Engineer: How does an antibody grip a helical surface that mixes exposed hydrophobic and aromatic side chains with charged ones? The target is an archaeal tetratricopeptide repeat protein, possibly a single domain of it.

Target sequence: MEQENHPLDGDLELKAREARVYVIAGEGYLKERWYSQADSCFYNALLLQPDNLDANLGIGQIHLESRAYAKAAERFQKALDLNPEHTRAQKCYTLAMELNAESKDDHTSSIRRIYEADVSEKTVN

Starting Fv: VH: QVQLLESGAVLARPGTSVKISCKASGFIFRGDQVHWVKQRPGQGLEWIGGNNLDTGETMYDPKFQGRVTITADTSTSTVFMELSSLRSEDTAVYYCARTALFSLQYWGQGTLVTVSS VL: DIQMTQSPSSLSASVGDRVTITCKASQDVRNFLSWYQQKPEKAPKSLIYYAGYLADGVPSRFSGSGSGTDYTLTISSLQPEDFATYYCLQTLPGPYTFGGGTKVEIK

Co-folded model of the target and the binder:
């Protein structure tokens, strides 16, 4: 029986390390608002680890800053499915749902502040 | 498995053009790029340019200004490099290489281009 | 344009020696720095990506380190199959730049 090559085939430890590199690089791009490059990094992390929480958070943030509120909520929900107690995911999910209902585009600074506080906390950790 | 297969060796005269191909197979990550690298006999590696397989965006070393064109056929996953106005210093092996993990992880076997009168 | 200065250009070493090769970039390359091994008449092979991560199948005697403008490839105990030419490459978004190469020869 032939088997197709899949990104998850092979050494799971190697895939986790590679996904982490994509997450690190993606977070660097996102911090500087290079959204296209960040998106590609997080997507590649998810190809390697479909349940990567940080990659889902990254994509969700890109969607929030792009005012794609429904898509952002979907990504933050996936993060909450993986860790229901994740504080940033809870806040960002609630914000995305509220903004989707209001269809406003003047909340960019609030969205960015939540992200920067979370990143600052992880860096000290 | 990811593989890059380049077209065969070329013998060309000065002032003409050459077009070589690089067929990519296997799994492709988003934002993958195919790059072309020149190596003259006994010399180091020199980056020529690259093509983003998703967007079609291209980029070139200014050193090759106006002489190199990189194109892609996404339906066949094939990237082409055309080098015009050939000179003797263009005699080299030309590698295609594909990005992953912010590096050139996969390499073609190389295409020898010989430019002689 | 980002310039990459790789040193030394060549070195002679014996099996078992510790070998260190450096690359200096003209500006911060933010760990978008990789190392390659090339043997005569063969395509280059990836060794190290993102400054310090080993490519799949690369022996642990190879290591990469550094940040900013200064990066190092180390071979902790040189083996017979390690006699080759080594190159660094910066891969920041934009044009890429190879170092000039380091030929590691048997003493």
């Amino acid at each position: 029986m032939e088997q197709e090559n899949h990104p998850l085939d092979g050494d799971l430890e190697l895939k986790a390390r590679e996904a982490r590199v994509y997450v690190i690089a993606g977070e660097g791009y996102l911090k500087e608002r290079w959204y296209s490059q960040a998106d590609s990094c997080f997507y590649n992390a998810l190809l390697l680890q479909p349940d990567n929480l940080d990659a889902n958070l990254g994509i969700g943030q890109i969607h929030l800053e792009s005012r794609a509120y429904a898509k952002a909520a979907e990504r933050f929900q996936k993060a909450l499915d993986l860790n229901p107690e994740h504080t940033r995911a809870q806040k960002c999910y609630t914000l995305a749902m509220e903004l989707n209902a209001e269809s406003k585009d003047d909340h960019t600074s609030s969205i960015r502040r939540i992200y920067e506080a979370d990143v600052s906390e992880k860096t000290v950790n | 498995q990811v593989q890059l297969l380049e077209s065969g060796a070329v013998l060309a005269r000065p002032g003409t053009s050459v077009k070589i191909s690089c067929k990519a197979s296997g799994f492709i990550f988003r934002g993958d790029q195919v790059h072309w690298v020149k190596q003259r006999p006994g010399q180091g590696l020199e980056w020529i340019g690259g093509n983003n397989l998703d967007t079609g965006e291209t980029m070139y070393d200014p050193k090759f200004q106006g002489r190199v064109t990189i194109t892609a056929d996404t339906s066949t996953s094939t990237v082409f490099m055309e080098l015009s106005s050939l000179r003797s210093e263009d005699t080299a092996v030309y590698y295609c290489a594909r990005t992953a993990l912010f590096s050139l992880q996969y390499w073609g076997q190389g295409t020898l281009v010989t430019v002689s009168s | 344009d980002i310039q990459m200065t790789q040193s030394p250009s060549s070195l002679s070493a014996s099996v078992g020696d510790r070998v260190t090769i450096t690359c200096k970039a003209s500006q911060d390359v933010r760990n978008f720095l990789s190392w390659y091994q090339q043997k005569p008449e063969k395509a280059p092979k990836s060794l190290i990506y993102y400054a310090g991560y080993l490519a799949d199948g690369v022996p642990s005697r190879f290591s990469g380190s550094g940040s900013g403008t200064d990066y190092t490839l180390t071979i902790s105990s040189l083996q017979p199959e390690d006699f080759a030419t080594y190159y660094c490459l910066q891969t920041l978004p934009g044009p890429y730049t190879f170092g000039g190469g380091t030929k590691v020869e048997i003493k």

Analyst: It has to cover the nonpolar patches without stranding charges. All structures and binding outcomes here are computed, not measured. Numbering is sequential along each chain, and binder residues carry VH or VL.

Engineer: What comes of F to Y at VH position 29, with R to S at VL position 30?

Analyst: Predicted binding is essentially unchanged. In CDR-H1, the tyrosine lies against target N44, L47 and L48, as phenylalanine does. In CDR-L1, serine gives up a salt bridge to target E32, while neighbouring contacts rearrange. The starting design remains the baseline.

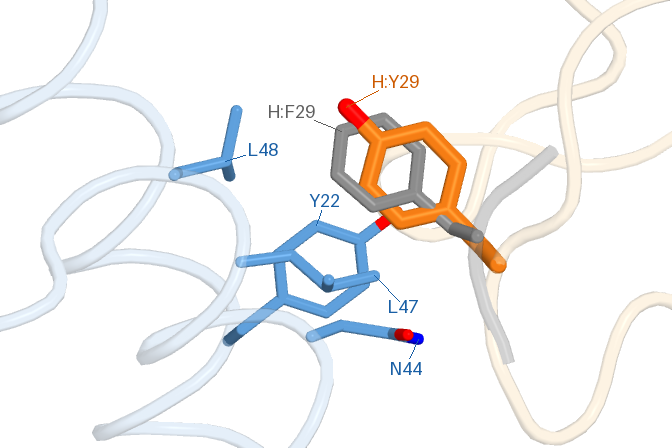
VH F to Y at position 29 beside target Y22, N44, L47 and L48, with the old side chain gray, the new orange and the target blue. Here and below, any dashes link polar atoms that lie close in one sampled model; only those that persist from model to model count as bonds in the text.

Engineer: And R to L at VH position 30, with L to M at VL position 54?

Analyst: That is a large predicted loss, so neither is kept. VH R30 pairs with target D39, rests against S40 and Y43, and makes a backbone hydrogen bond to N44, whereas VL L54 only grazes target R17. Losing the arginine is the likelier cause, but the mutant cannot be placed reliably on the target.

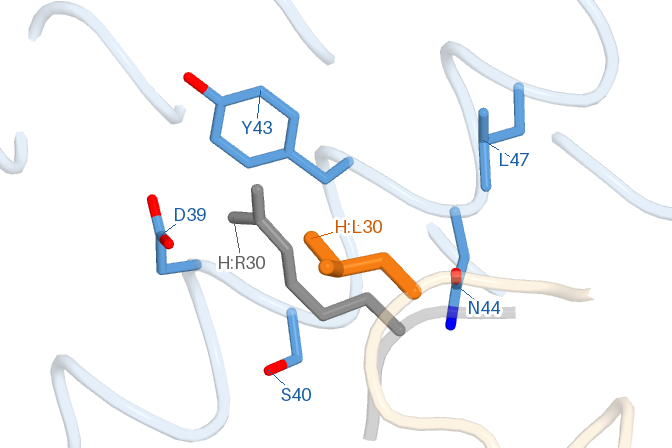
VH R to L at position 30, with target D39, S40, Y43, N44 and L47.

Engineer: What about F to Y at VH position 29, now with R to K at VL position 30?

Analyst: Predicted binding is stronger, and this becomes the baseline. VH Y29 keeps the same partners, VL K30 only brushes target E32, and VL Y50 gains target A25. Comparison with the first mutant favors lysine over serine, though the contacts hardly explain the gain.

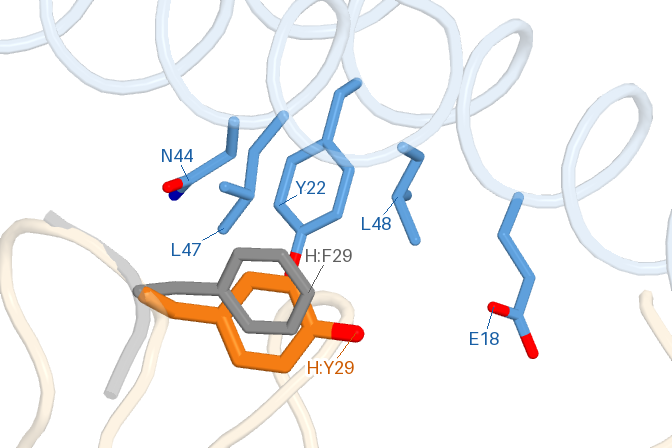
VH F to Y at position 29, with target E18, Y22, N44, L47 and L48.

Engineer: Suppose we take L to K at VH position 101 and K to R at VL position 30?

Analyst: The modelled interface deteriorates sharply, and the baseline stands. Both new residues form salt bridges, VH K101 with target E18 and VL R30 with target E32. But CDR-H3 loses the leucine's packing and backbone hydrogen bond with target Y22, and the binder moves. Ion pairs may be poor compensation for that nonpolar fit.

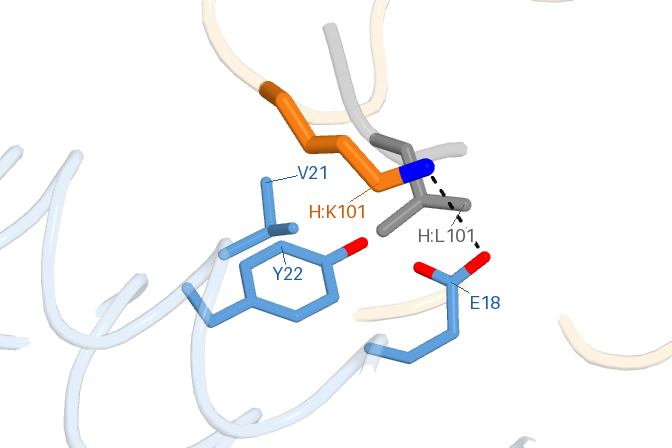
VH L to K at position 101, with target E18, V21 and Y22.

Engineer: How do I to L at VH position 28 and Y to L at VL position 53 fare?

Analyst: This mutant is expected to be a weaker binder and is dropped. VH I28 has only a faint contact with target L47 to lose. In CDR-L2, VL Y53 covers target R17 and V21, while leucine just reaches I24, so the missing ring plausibly matters more.

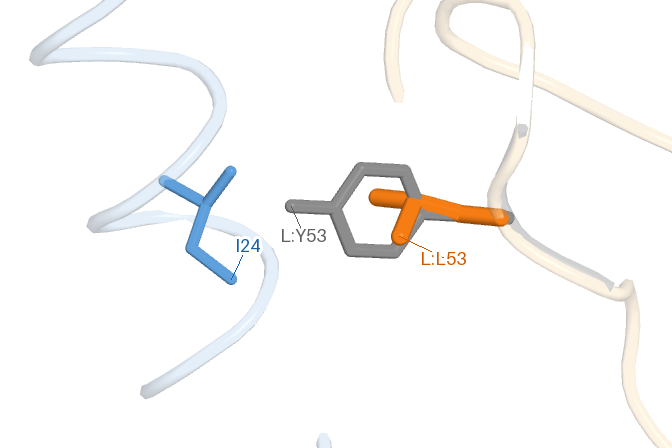
VL Y to L at position 53 near target I24, with the old binder overlaid on the new pose.

Engineer: What of F to P at VH position 102 and Q to K at VH position 105?

Analyst: The pair is predicted to stabilize the complex, and both are carried forward. Phenylalanine spans target V21, Y22, A25 and C41, of which proline retains only A25. The binder resettles, with VH L101 leaving target E18 and Y22 for Y29 and C41. VH K105 comes just within reach of target E18, and VL K30 closes on target E32. Proline may shape the loop for this fit, but neither edit is isolated.

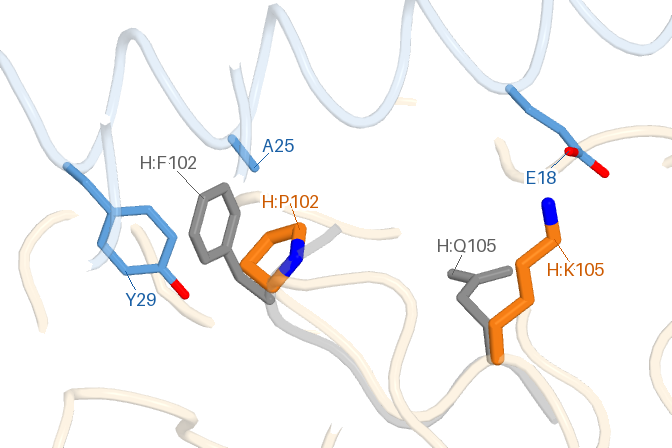
VH F to P at position 102 and Q to K at position 105 near target E18, A25 and Y29, with the old binder overlaid on the new pose.

Engineer: And D to L at VH position 32, with D to E at VL position 56?

Analyst: Predicted binding is much weaker, so the baseline holds. VL D56 now has a salt bridge with target R17, which glutamate fails to keep despite its identical charge, suggesting that length matters. VH position 32 loses only a slight touch on target Y22, though it could also affect loop shape.

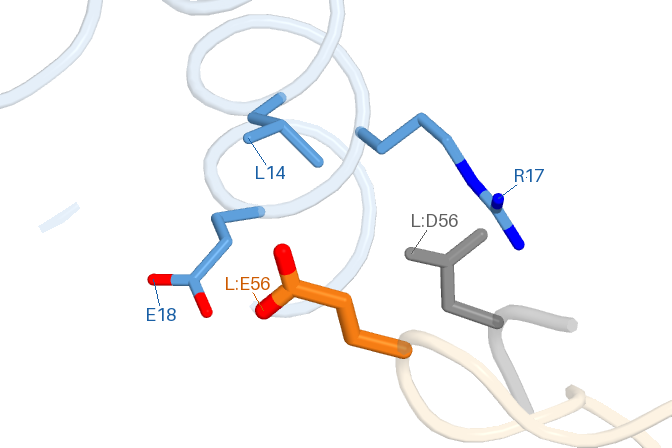
VL D to E at position 56, with target L14, R17 and E18.

Engineer: What happens with Y to R at VH position 29 and Y to T at VL position 53?

Analyst: They bring a predicted loss and are set aside. Arginine adds a salt bridge to target E18 and a hydrogen bond to Y22, but leaves L47. Threonine loosens the VL tyrosine's hold on target I24. Either missing ring could be responsible.

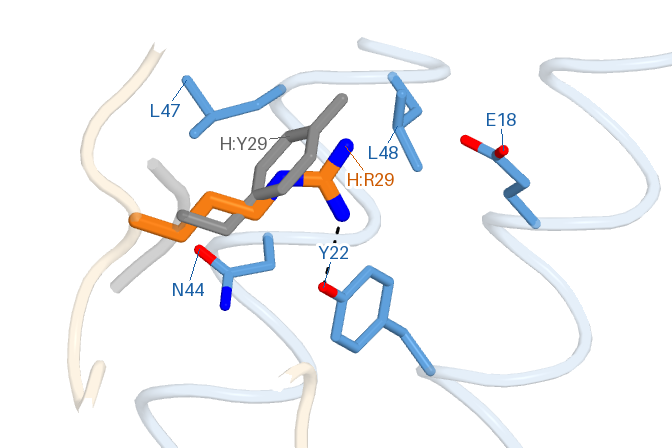
VH Y to R at position 29, with target E18, Y22, N44, L47 and L48.

Engineer: How about Y to E at VH position 29, with K to R at VH position 105?

Analyst: The modelled interface deteriorates, leaving the baseline in place. Glutamate abandons target N44, L47 and L48 for Y22 and a hydrogen bond to H6. VH R105 pairs with target E18 and touches V21, apparently too little to offset the uncovered leucines.

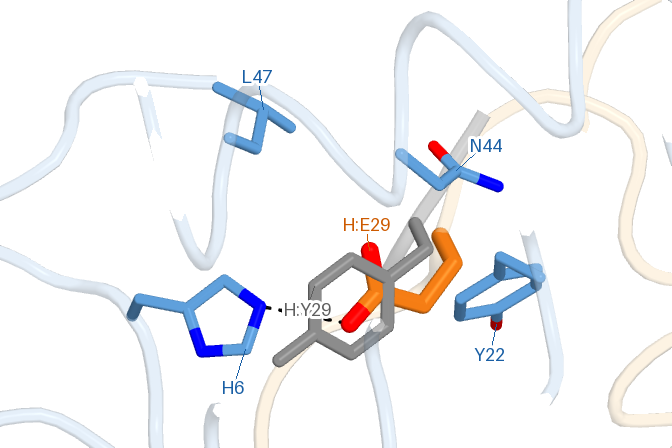
VH Y to E at position 29 near target H6, Y22, N44 and L47, with the old binder overlaid on the new pose.

Engineer: What do T to F at VH position 99 and P to S at VL position 95 give?

Analyst: A predicted gain, making this the baseline. Neither old residue has a lasting target contact, nor does the serine, and VH F99 merely skims target Y29. VH K105 does gain a salt bridge with target E18, so the benefit may come indirectly, through loop positioning.

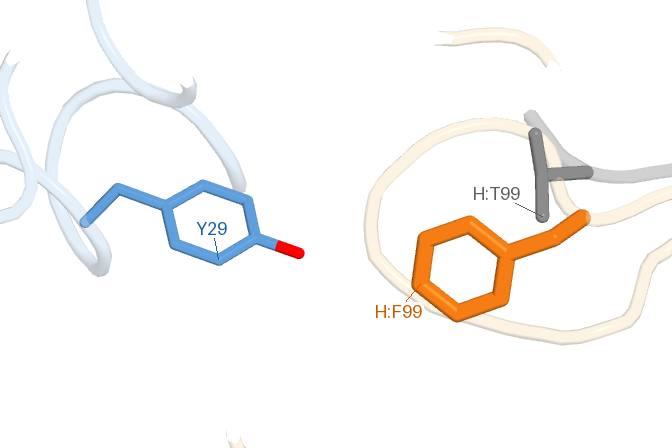
VH T to F at position 99, with target Y29.

Engineer: And P to F at VH position 102, with K to S at VL position 30?

Analyst: These are predicted to destabilize the complex and are not kept. Phenylalanine regains its earlier contacts, and VH L101 swings back from target Y29 and C41 to E18 and Y22. Serine forfeits the salt bridge VL K30 now makes with target E32. Either change could carry the cost.

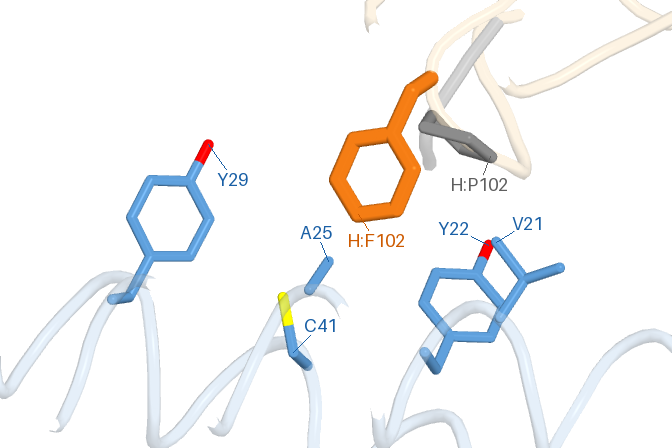
VH P to F at position 102 near target V21, Y22, A25, Y29 and C41, with the old binder overlaid on the new pose.

Engineer: What about Y to S at VH position 29 and P to G at VH position 102?

Analyst: Expect a far weaker binder, so the baseline stays. Serine hydrogen-bonds to target Y22 but leaves N44, L47 and L48. Glycine loses proline's contact with target A25 and scarcely meets Y29, while VH L101 slips off target Y29 and C41. Lost bulk and a floppier loop may both contribute.

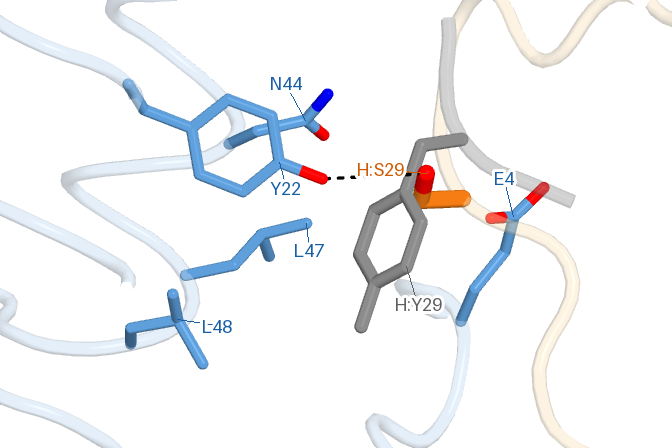
VH Y to S at position 29, with target E4, Y22, N44, L47 and L48.

Engineer: How does F to M at VH position 99 do, with F to Y at VL position 32?

Analyst: Predicted binding falls steeply, and both are discarded. Methionine loses the light contact with target Y29. The VL tyrosine hydrogen-bonds to the target backbone at A25 and Y29 but gives up W34, and VH Y29 lifts off target L47 and L48. Accommodating the hydroxyl may disturb the wider fit.

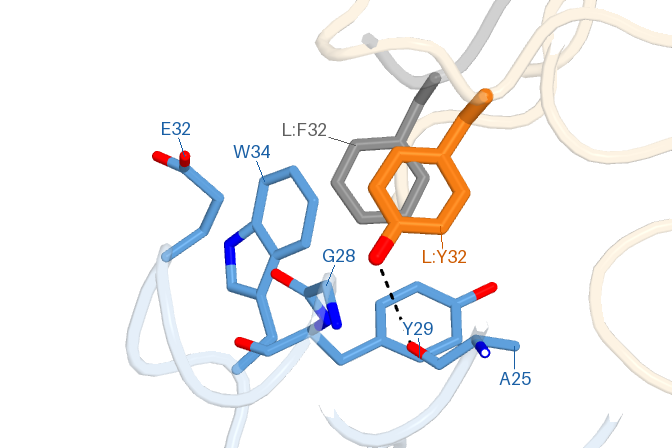
VL F to Y at position 32, with target A25, G28, Y29, E32 and W34.

Engineer: And Y to I at VH position 29, with Y to N at VL position 50?

Analyst: The predicted loss is large, and the baseline is retained. Isoleucine only grazes target Y22 and N44, missing L47 and L48. Asparagine trades VL Y50's packing against target I24 and G28 for glancing contacts. Both replacements seem too small to cover these surfaces.

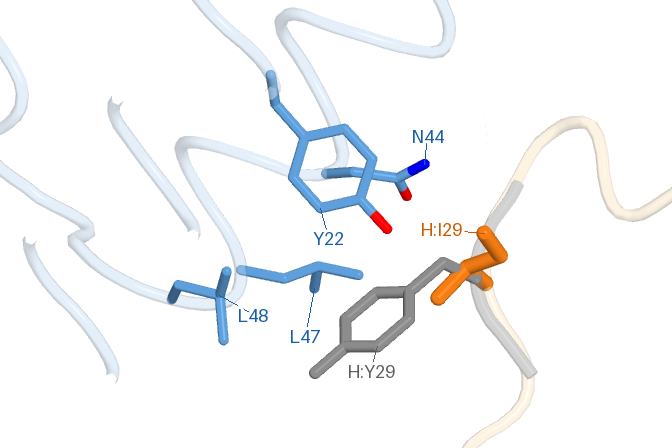
VH Y to I at position 29, with target Y22, N44, L47 and L48.

Engineer: What follows from Y to W at VL position 50 and P to E at VL position 93?

Analyst: Predicted binding is weaker, so neither is adopted. Tryptophan covers target G28 and Y29 instead of I24 and G28, and VL F32 loses target G28, perhaps through crowding. In CDR-L3, glutamate gives up proline's contact with target W34.

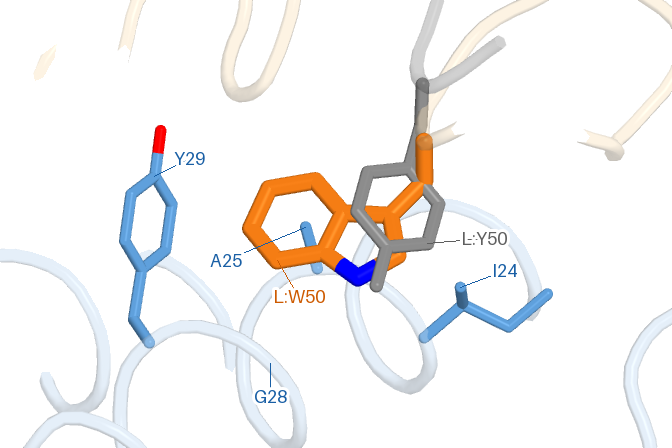
VL Y to W at position 50, with target I24, A25, G28 and Y29.

Engineer: Which design comes out best overall?

Analyst: The current baseline, with a confidently modelled interface and much stronger predicted binding than the start. It carries VH Y29, F99, P102 and K105, and VL K30 and S95.

Final Fv: VH: QVQLLESGAVLARPGTSVKISCKASGFIYRGDQVHWVKQRPGQGLEWIGGNNLDTGETMYDPKFQGRVTITADTSTSTVFMELSSLRSEDTAVYYCARFALPSLKYWGQGTLVTVSS VL: DIQMTQSPSSLSASVGDRVTITCKASQDVKNFLSWYQQKPEKAPKSLIYYAGYLADGVPSRFSGSGSGTDYTLTISSLQPEDFATYYCLQTLPGSYTFGGGTKVEIK

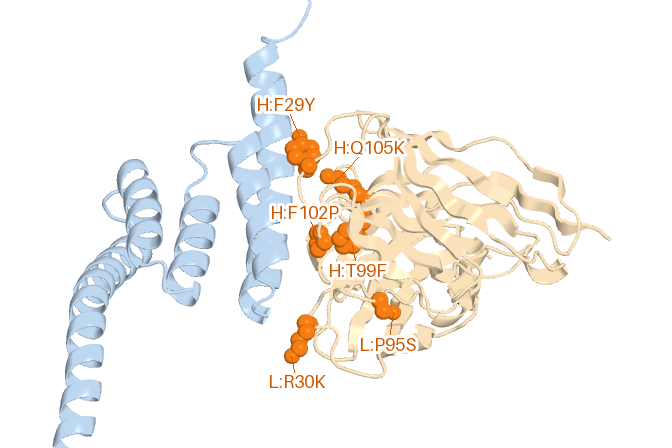
The final complex, with the target pale blue, the binder pale orange and side chains that differ from the start as orange spheres.

Engineer: So what does this target want from a binder?

Analyst: The predictions favor close nonpolar packing, with the caveat that edits come in pairs. An aromatic at VH position 29 covers target Y22, N44, L47 and L48. VH L101 and the compact P102 fit against target A25, Y29 and C41. VL F32, L92 and P93 gather around target W34, while VL Y49, Y50 and Y53 line target V21, I24 and G28.

Matched charges complete the interface: VH R30 with target D39, VH K105 with target E18, VL K30 with target E32, and VL D56 with target R17. The predictions argue against removing the contacting tyrosines, enlarging VL F32 or Y50, and trading established packing for a new salt bridge or hydrogen bond.